Interviewer: The target is a DUF4259 domain-containing protein from Actinomycetes: MDKWNTGPFDNEEAAELLDDIKEGAVPLKELLPTKGHRYLESDHGALVVAMAHLAGGNLPEGISDDQVAELQTPEAKDLLRQSLEAVLADGTVSGLYTEWQQEGEAKLHEWKAKSHIDLA

The starting binder is a nanobody: EVQLVESGGGLVQPGGSLRLSCAASGFAIKWYAMSWVRQAPGKGLEWVATINFRGNFKDYVDSVKGRFTISRDNAKKSLYLQMNSLRAEDTAVYYCARLHHQTGEIEYRGQGTLVTVSS

Backbone model:
């Protein structure tokens, strides 16, 4: 997966999601991992990080709350909180974690810090 | 405008194989679960298979398990059904479909492609 920085939207998968949100309906709720998932591959992990930030109100230019309302329900936030924890936990459960770890510990920690968000 | 166009049907002998294709346009297929449904002559629609948006979860009606494989290529905006060990009871018009995630009702389908399994 192409990525150009450590931020929650700084990758090809997140950028494509944002473009498609701006242009029309995306079934955002259906993109959430199922409860009890044991592993998230890197592209899905990138979507989890992006959706968690959208759910937490970190809206890039051109994205409104109405467009991401499906992610801002208590149920969606619960799934995103659990899934984000898994994405940031370690490489046995997260392909994206493994990819960042291969880029070095400094980049890994920067990515984890930027990707963390408290979903109340 | 959402369009789904099926192809690859035809006449095949029992035990044979076919690969069905579905070309999608007018929506971002990569974000959707996609399905195949079929209609045998004089029968109602029967769900055949579903693949999730990542392609890492696939489900099938019991009668085709081990014989049919659903797959997708999001870059080509395409859905496929590989059908092996075909039987006469697989004779049907096959439709590529997007089903409603909560109700399972067909939101969109194509015109279908006819598969005939006969000696």
């Amino acid at each position: 997966m192409d990525k150009w920085n450590t931020g929650p939207f700084d990758n090809e998968e997140a950028a494509e999601l944002l473009d498609d949100i701006k242009e029309g309906a995306v079934p955002l709720k259906e993109l959430l991992p199922t409860k009890g998932h044991r592993y998230l591959e890197s592209d899905h992990g990138a979507l989890v990080v992006a959706m968690a930030h959208l759910a937490g109100g970190n809206l890039p230019e051109g994205i409104s709350d109405d467009q991401v309302a499906e992610l801002q329900t208590p149920e969606a936030k619960d799934l995103l909180r659990q899934s984000l924890e898994a994405v940031l936990a370690d490489g046995t459960v997260s392909g994206l974690y493994t990819e960042w770890q291969q880029e070095g510990e400094a980049k890994l920690h920067e990515w984890k810090a930027k990707s963390h968000i408290d979903l109340a | 405008e959402v369009q789904l166009v099926e192809s690859g049907g035809g006449l095949v002998q029992p035990g044979g194989s076919l690969r069905l294709s579905c070309a999608a346009s007018g929506f971002a297929i990569k974000w959707y679960a996609m399905s195949w449904v079929r209609q045998a002559p004089g029968k109602g629609l029967e769900w055949v298979a579903t693949i999730n948006f990542r392609g890492n979860f696939k489900d099938y009606v019991d009668s085709v398990k081990g014989r049919f494989t659903i797959s997708r290529d999001n870059a080509k905006k395409s859905l496929y059904l590989q059908m092996n060990s075909l039987r006469a009871e697989d004779t049907a018009v096959y439709y590529c479909a997007r089903l409603h995630h909560q109700t399972g009702e067909i939101e969109y389908r194509g015109q279908g492609t006819l598969v005939t399994v006969s000696s």

How does it sit?

Designer: Every structure and outcome here is computed, with no experiment behind it. Numbering is sequential along each chain, without an antibody scheme.

In the binder's CDR1 loop, Trp31 lies against target Glu16, Leu17, Asp20, Val26, Pro27, Leu31 and Leu47, and hydrogen-bonds to Asp20. Lys30 forms salt bridges with target Glu13 and Glu16, while Tyr32 rests on target Pro27. In CDR2, Phe53 covers target Leu31, His44 and Leu47, and Arg54 pairs with target Glu41 and Asp43. CDR3's His101 hydrogen-bonds to target Glu30.

Interviewer: How do you rate the binder swaps Tyr32Phe and Asn52Asp together?

Designer: Beneficial, most likely, and both carry forward. Position 32 still rests on target Pro27 without its hydroxyl, and neither residue at 52 holds a lasting target contact. Binder Arg54 even slips off target His44, so the contacts don't explain the gain.

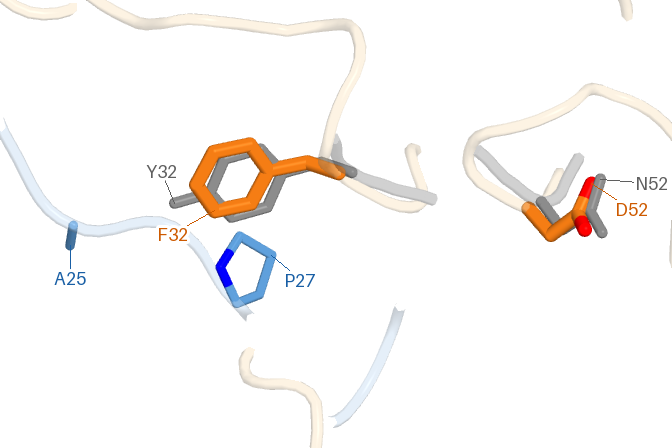
Tyr32Phe and Asn52Asp, with old side chains gray, new ones orange, and target Ala25 and Pro27 blue. Here and below, any dashes link polar atoms that lie close in one sampled model; the text goes by what most predictions agree on, which may be fewer bonds.

Interviewer: Does Ala28Lys strengthen binding?

Designer: No, predicted binding gets weaker, so alanine stays. It only grazes target Asp20, whereas lysine forms salt bridges with Asp20 and Glu16. Those may not repay the cost of immobilizing a long side chain and stripping away its water.

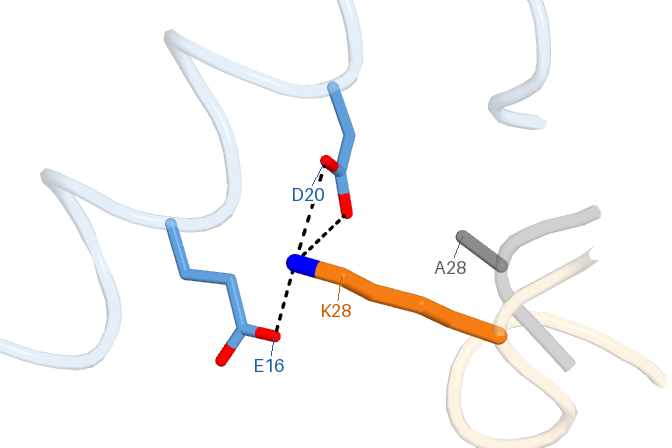
Ala28Lys with target Glu16 and Asp20.

Interviewer: Is Phe57Glu expected to keep, gain or lose binding?

Designer: Likely to gain, and it joins the best design so far. Phenylalanine merely brushes target His37, and glutamate has no lasting partner, though binder Arg54 returns to target His44. A charged group may suit a position facing mostly water.

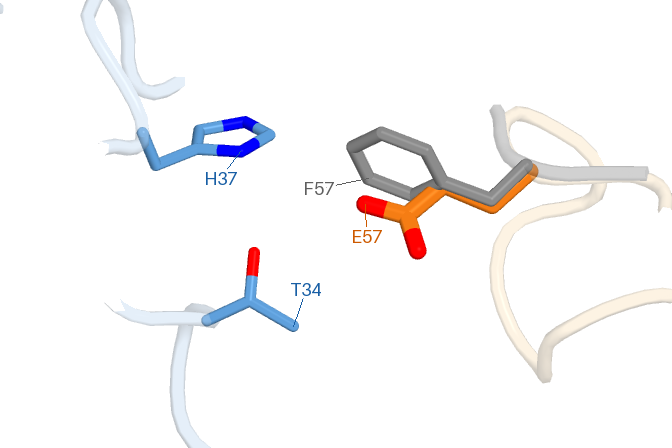
Phe57Glu with target Thr34 and His37.

Interviewer: How would you rate Gln102Asn?

Designer: Neutral, most likely, so glutamine stays. Neither amide engages the target consistently. Binder Arg54 adds a salt bridge to target Glu13, without evident benefit.

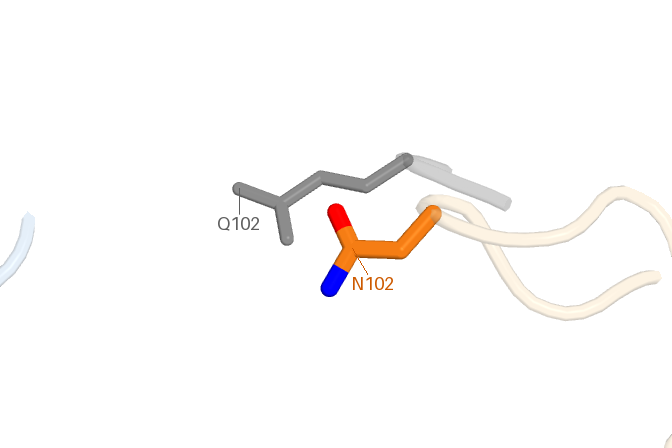
Gln102Asn, with no target residue near enough to draw.

Interviewer: Do Trp31Ile, Arg54Tyr and Asn56Phe strengthen binding?

Designer: No, predicted binding is far weaker, and the variant cannot be placed reliably. It gives up the broad ring at 31 and the charge facing target Glu41 and Asp43, while Asn56 only skimmed Glu41. The first two losses are plausible causes, but neither is isolated.

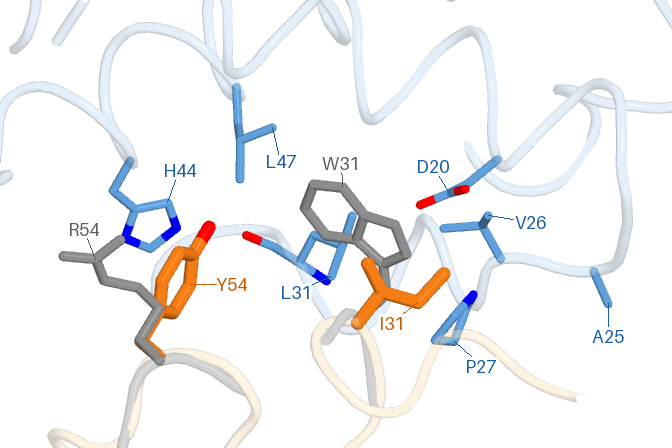
Trp31Ile and Arg54Tyr laid onto the earlier pose, with target residues including Asp20, Pro27, Leu31 and His44.

Interviewer: Should Ile29Phe, Phe32Tyr and Phe53Trp keep, gain or lose binding?

Designer: Likely to gain, making this the best design so far. Both 32 and 53 keep their packing and add hydrogen bonds to the target backbone, the restored Tyr32 at Ala25 and Trp53 at Glu30. Phenylalanine's side chain can donate neither bond. Position 29 has no lasting target contact before or after, and the credit belongs to the set.

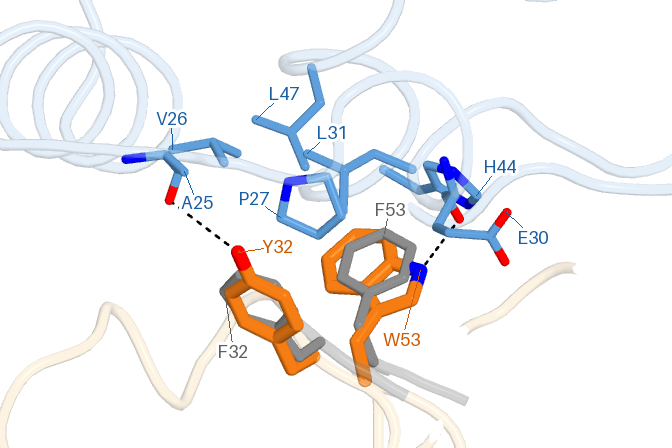
Phe53Trp and Phe32Tyr with target residues including Ala25, Pro27, Glu30 and Leu31.

Interviewer: Rate Trp31Met, Trp53Thr and His101Arg together.

Designer: Very harmful, most likely, with no dependable placement. The tryptophans covered target Leu31 and Leu47, and His101 leaned on target Glu30. Flexible methionine and small threonine probably cannot cover those leucines as well, though arginine may share the blame.

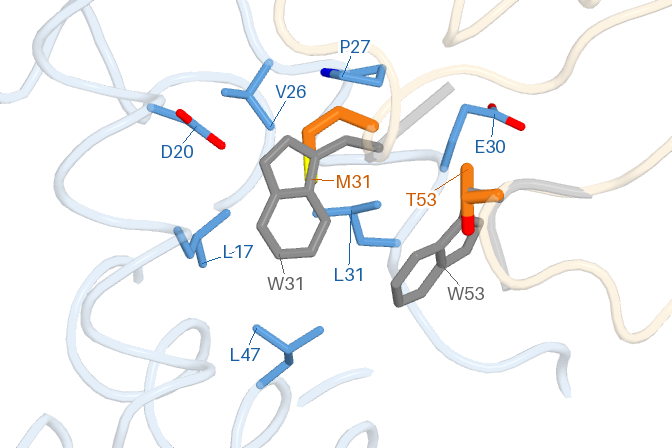
Trp31Met and Trp53Thr laid onto the earlier pose, with target residues including Leu17, Asp20, Leu31 and Leu47.

Interviewer: Does Tyr32Asn improve binding?

Designer: No, it is predicted to weaken it. Asparagine still touches target Pro27 but loses the bond to Ala25's backbone, and binder Trp31 comes off Pro27. Tyrosine's longer, rigid side chain may both reach the backbone and support its neighbor.

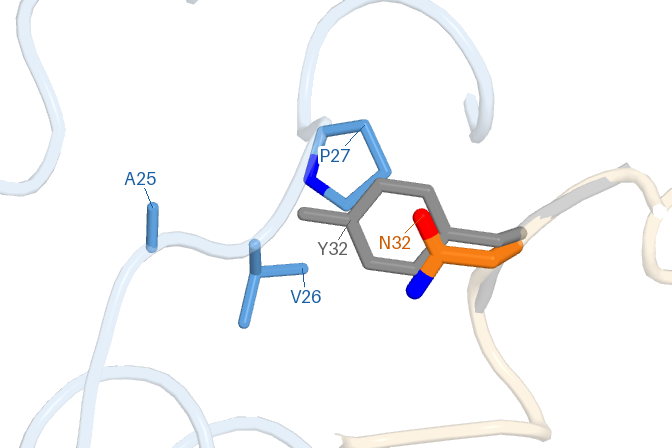
Tyr32Asn with target Ala25, Val26 and Pro27.

Interviewer: What is expected of Trp53Phe, Arg54Leu and Gln102Leu?

Designer: Likely to lose binding. Phe53 retains the target leucines but leaves His44 and Glu30's backbone. Leu54 touches target His44 but cannot form salt bridges with Glu41 and Asp43, and position 102 loses a faint contact with target Lys29. The missing charge is a reasonable suspect.

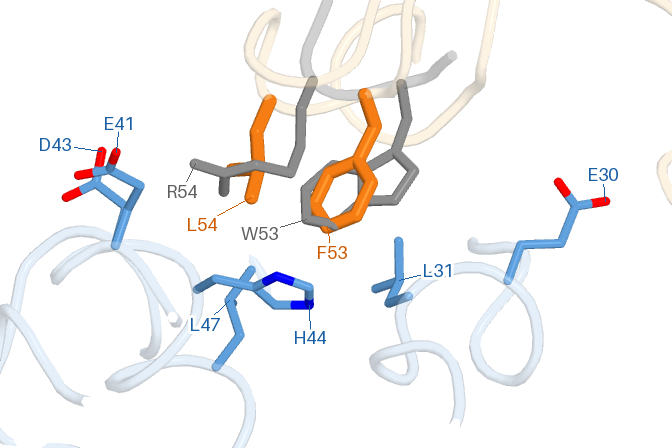
Trp53Phe and Arg54Leu with target residues including Glu30, Glu41, Asp43 and His44.

Interviewer: How does Lys30Arg rate?

Designer: Neutral, most likely, so lysine stays. Arginine makes the same salt bridges with target Glu13 and Glu16, suggesting that either positive side chain serves.

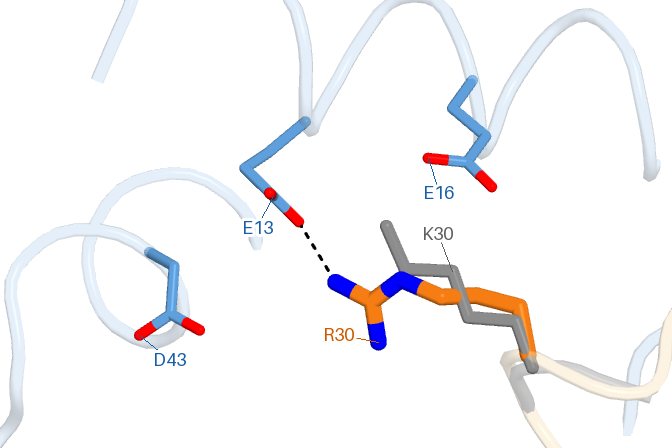
Lys30Arg with target Glu13, Glu16 and Asp43.

Interviewer: Do Lys30Pro, Tyr32Leu and Arg54Lys tighten binding?

Designer: No, modelled binding is much weaker, with no trustworthy arrangement to inspect. Proline removes the charge facing target Glu13 and Glu16 and may distort CDR1. Leucine lacks the hydroxyl that reached target Ala25, and lysine may span target Glu41 and Asp43 less well than arginine. Any could contribute.

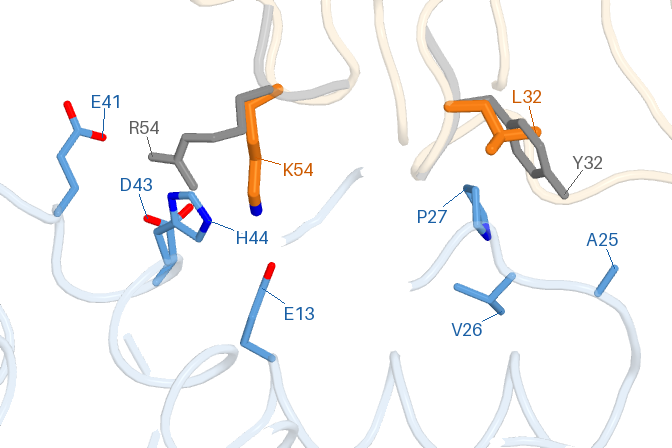
Arg54Lys and Tyr32Leu laid onto the earlier pose, with target residues including Ala25, Pro27, Glu41 and Asp43.

Interviewer: Would Ala28Thr with Trp53Phe keep, gain or lose binding?

Designer: Likely to lose it. Position 28 moves from target Asp20 to bond with Ala25's backbone, while Phe53 keeps the packing but lacks the bond to target Glu30. The binder shifts: its Tyr32 loses the Ala25 bond, Lys30 trades target Glu13 for Asp20, and Arg54 trades target Glu41 for Glu13. The new pairings apparently fail to compensate.

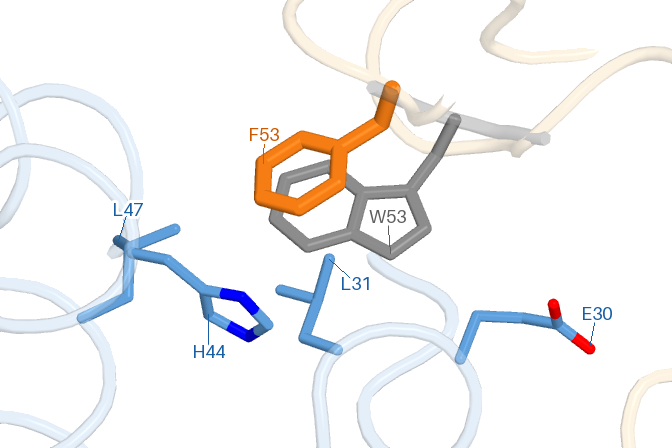
Trp53Phe with target Glu30, Leu31, His44 and Leu47.

Interviewer: Rate the combination of Lys30Arg, Trp53Tyr and Asn56Ser.

Designer: Harmful, most likely. Arg30 preserves the salt bridges, and position 56 has no lasting contact either way. Tyr53 bonds to the target backbone at Leu31 instead of Glu30 and stops leaning on His44. Since Lys30Arg alone looks neutral, suspicion falls on tyrosine, without clearing serine.

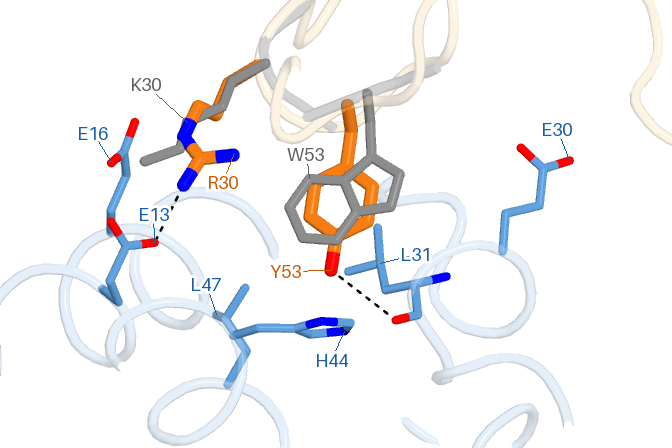
Trp53Tyr and Lys30Arg with target residues including Glu13, Glu16, Glu30 and Leu31.

Interviewer: Does Ala28Arg strengthen binding?

Designer: No, computed binding weakens. Arginine adds a salt bridge to target Asp20, which alanine simply rested against, but binder Trp31 loses its packing there, as does Lys30 against target Glu16. As with lysine, a long side chain here seems to cost more than its charge earns.

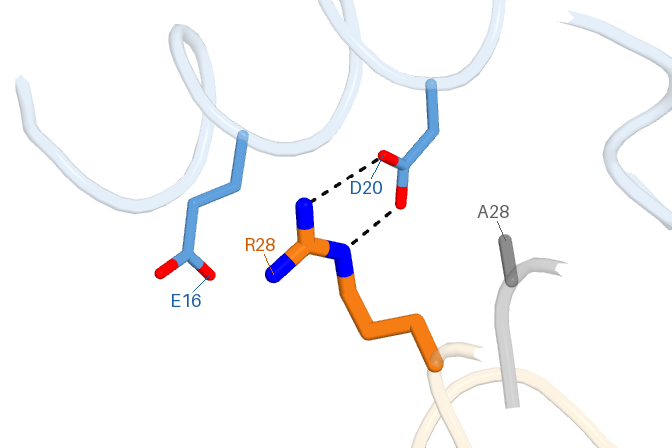
Ala28Arg with target Glu16 and Asp20.

Interviewer: Is Trp53Phe alone expected to keep, gain or lose binding?

Designer: Likely to keep it, though tryptophan stays. Phenylalanine gives up target His44 and the Glu30 bond but still covers Leu31 and Leu47, so that coverage may be what matters. The earlier losses involving Trp53Phe therefore probably arise from its companion swaps or the combinations.

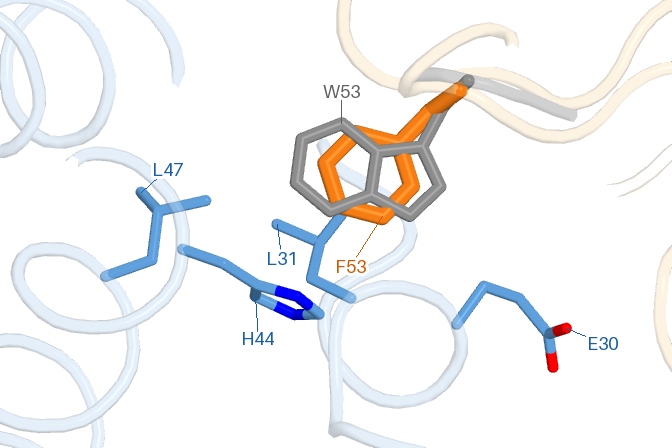
Trp53Phe with target Glu30, Leu31, His44 and Leu47.

Interviewer: How do you rate Lys30His with Trp53Tyr?

Designer: Very harmful, most likely. Histidine, mostly uncharged, replaces the salt bridges to target Glu13 and Glu16 with a hydrogen bond to Asp20. Tyr53 bonds to target Glu13 and retains only Leu47 of the old partners. The binder shifts, and its Arg54 leaves target Glu41.

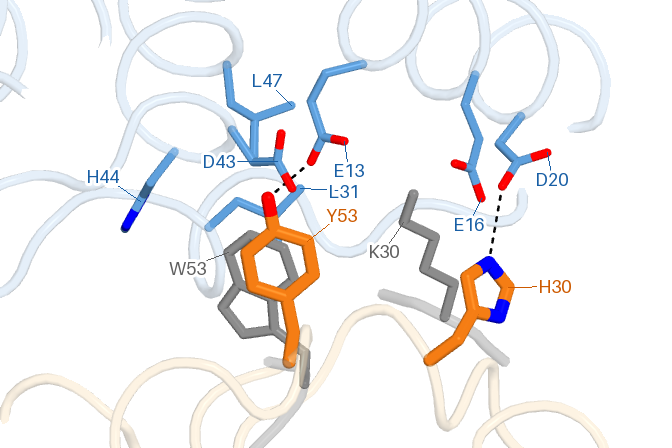
Trp53Tyr and Lys30His with target residues including Glu13, Glu16, Asp20 and Leu47.

Interviewer: Does Trp53Tyr alone strengthen binding?

Designer: No, predicted binding is far weaker. Tyrosine covers target Leu31 and Leu47, exchanging the Glu30 bond for bonds to Leu31's backbone and His44. Since phenylalanine is tolerated, the hydroxyl is the likely problem, perhaps being costly to bury. The contacts don't explain why the loss is smaller alongside Lys30Arg and Asn56Ser.

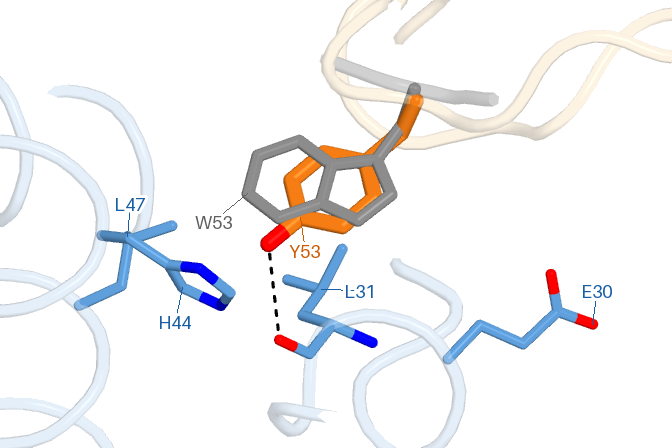
Trp53Tyr with target Glu30, Leu31, His44 and Leu47.

Interviewer: Which design ranks best overall?

Designer: The one carrying Ile29Phe, Asn52Asp, Phe53Trp and Phe57Glu: EVQLVESGGGLVQPGGSLRLSCAASGFAFKWYAMSWVRQAPGKGLEWVATIDWRGNEKDYVDSVKGRFTISRDNAKKSLYLQMNSLRAEDTAVYYCARLHHQTGEIEYRGQGTLVTVSS

Its predicted binding is far better than the start's, with moderate confidence in the interface.

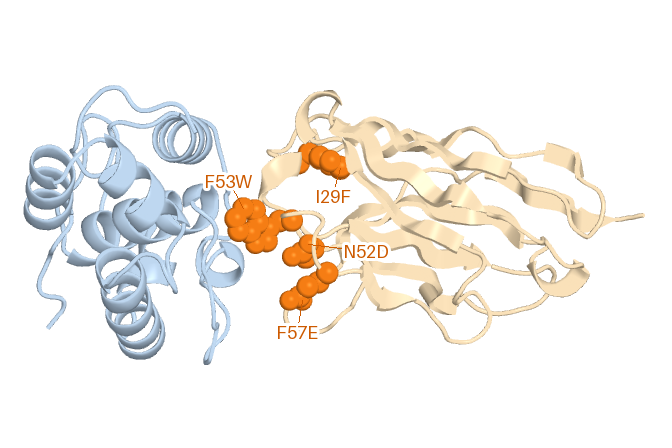
The final complex, with the target pale blue, the binder pale orange, and side chains that differ from the start as orange spheres.

Interviewer: What does this target want from a binder?

Designer: The predictions favor aromatic rings over its hydrophobic patch, with positive charges meeting the surrounding acids. Binder Trp31 and either tryptophan or phenylalanine at 53 cover target Leu31 and Leu47, while Tyr32 reaches target Pro27 and Ala25. Lysine or arginine at binder position 30 meets target Glu13 and Glu16, and Arg54 meets target Glu41 and Asp43. At the rim, binder position 57 does better with glutamate than phenylalanine.

They also favor keeping binder position 28 small, and avoiding tyrosine at 53, asparagine at 32, and combinations that strip away the central rings or flanking charges. An extra salt bridge or hydrogen bond is not enough to predict better binding.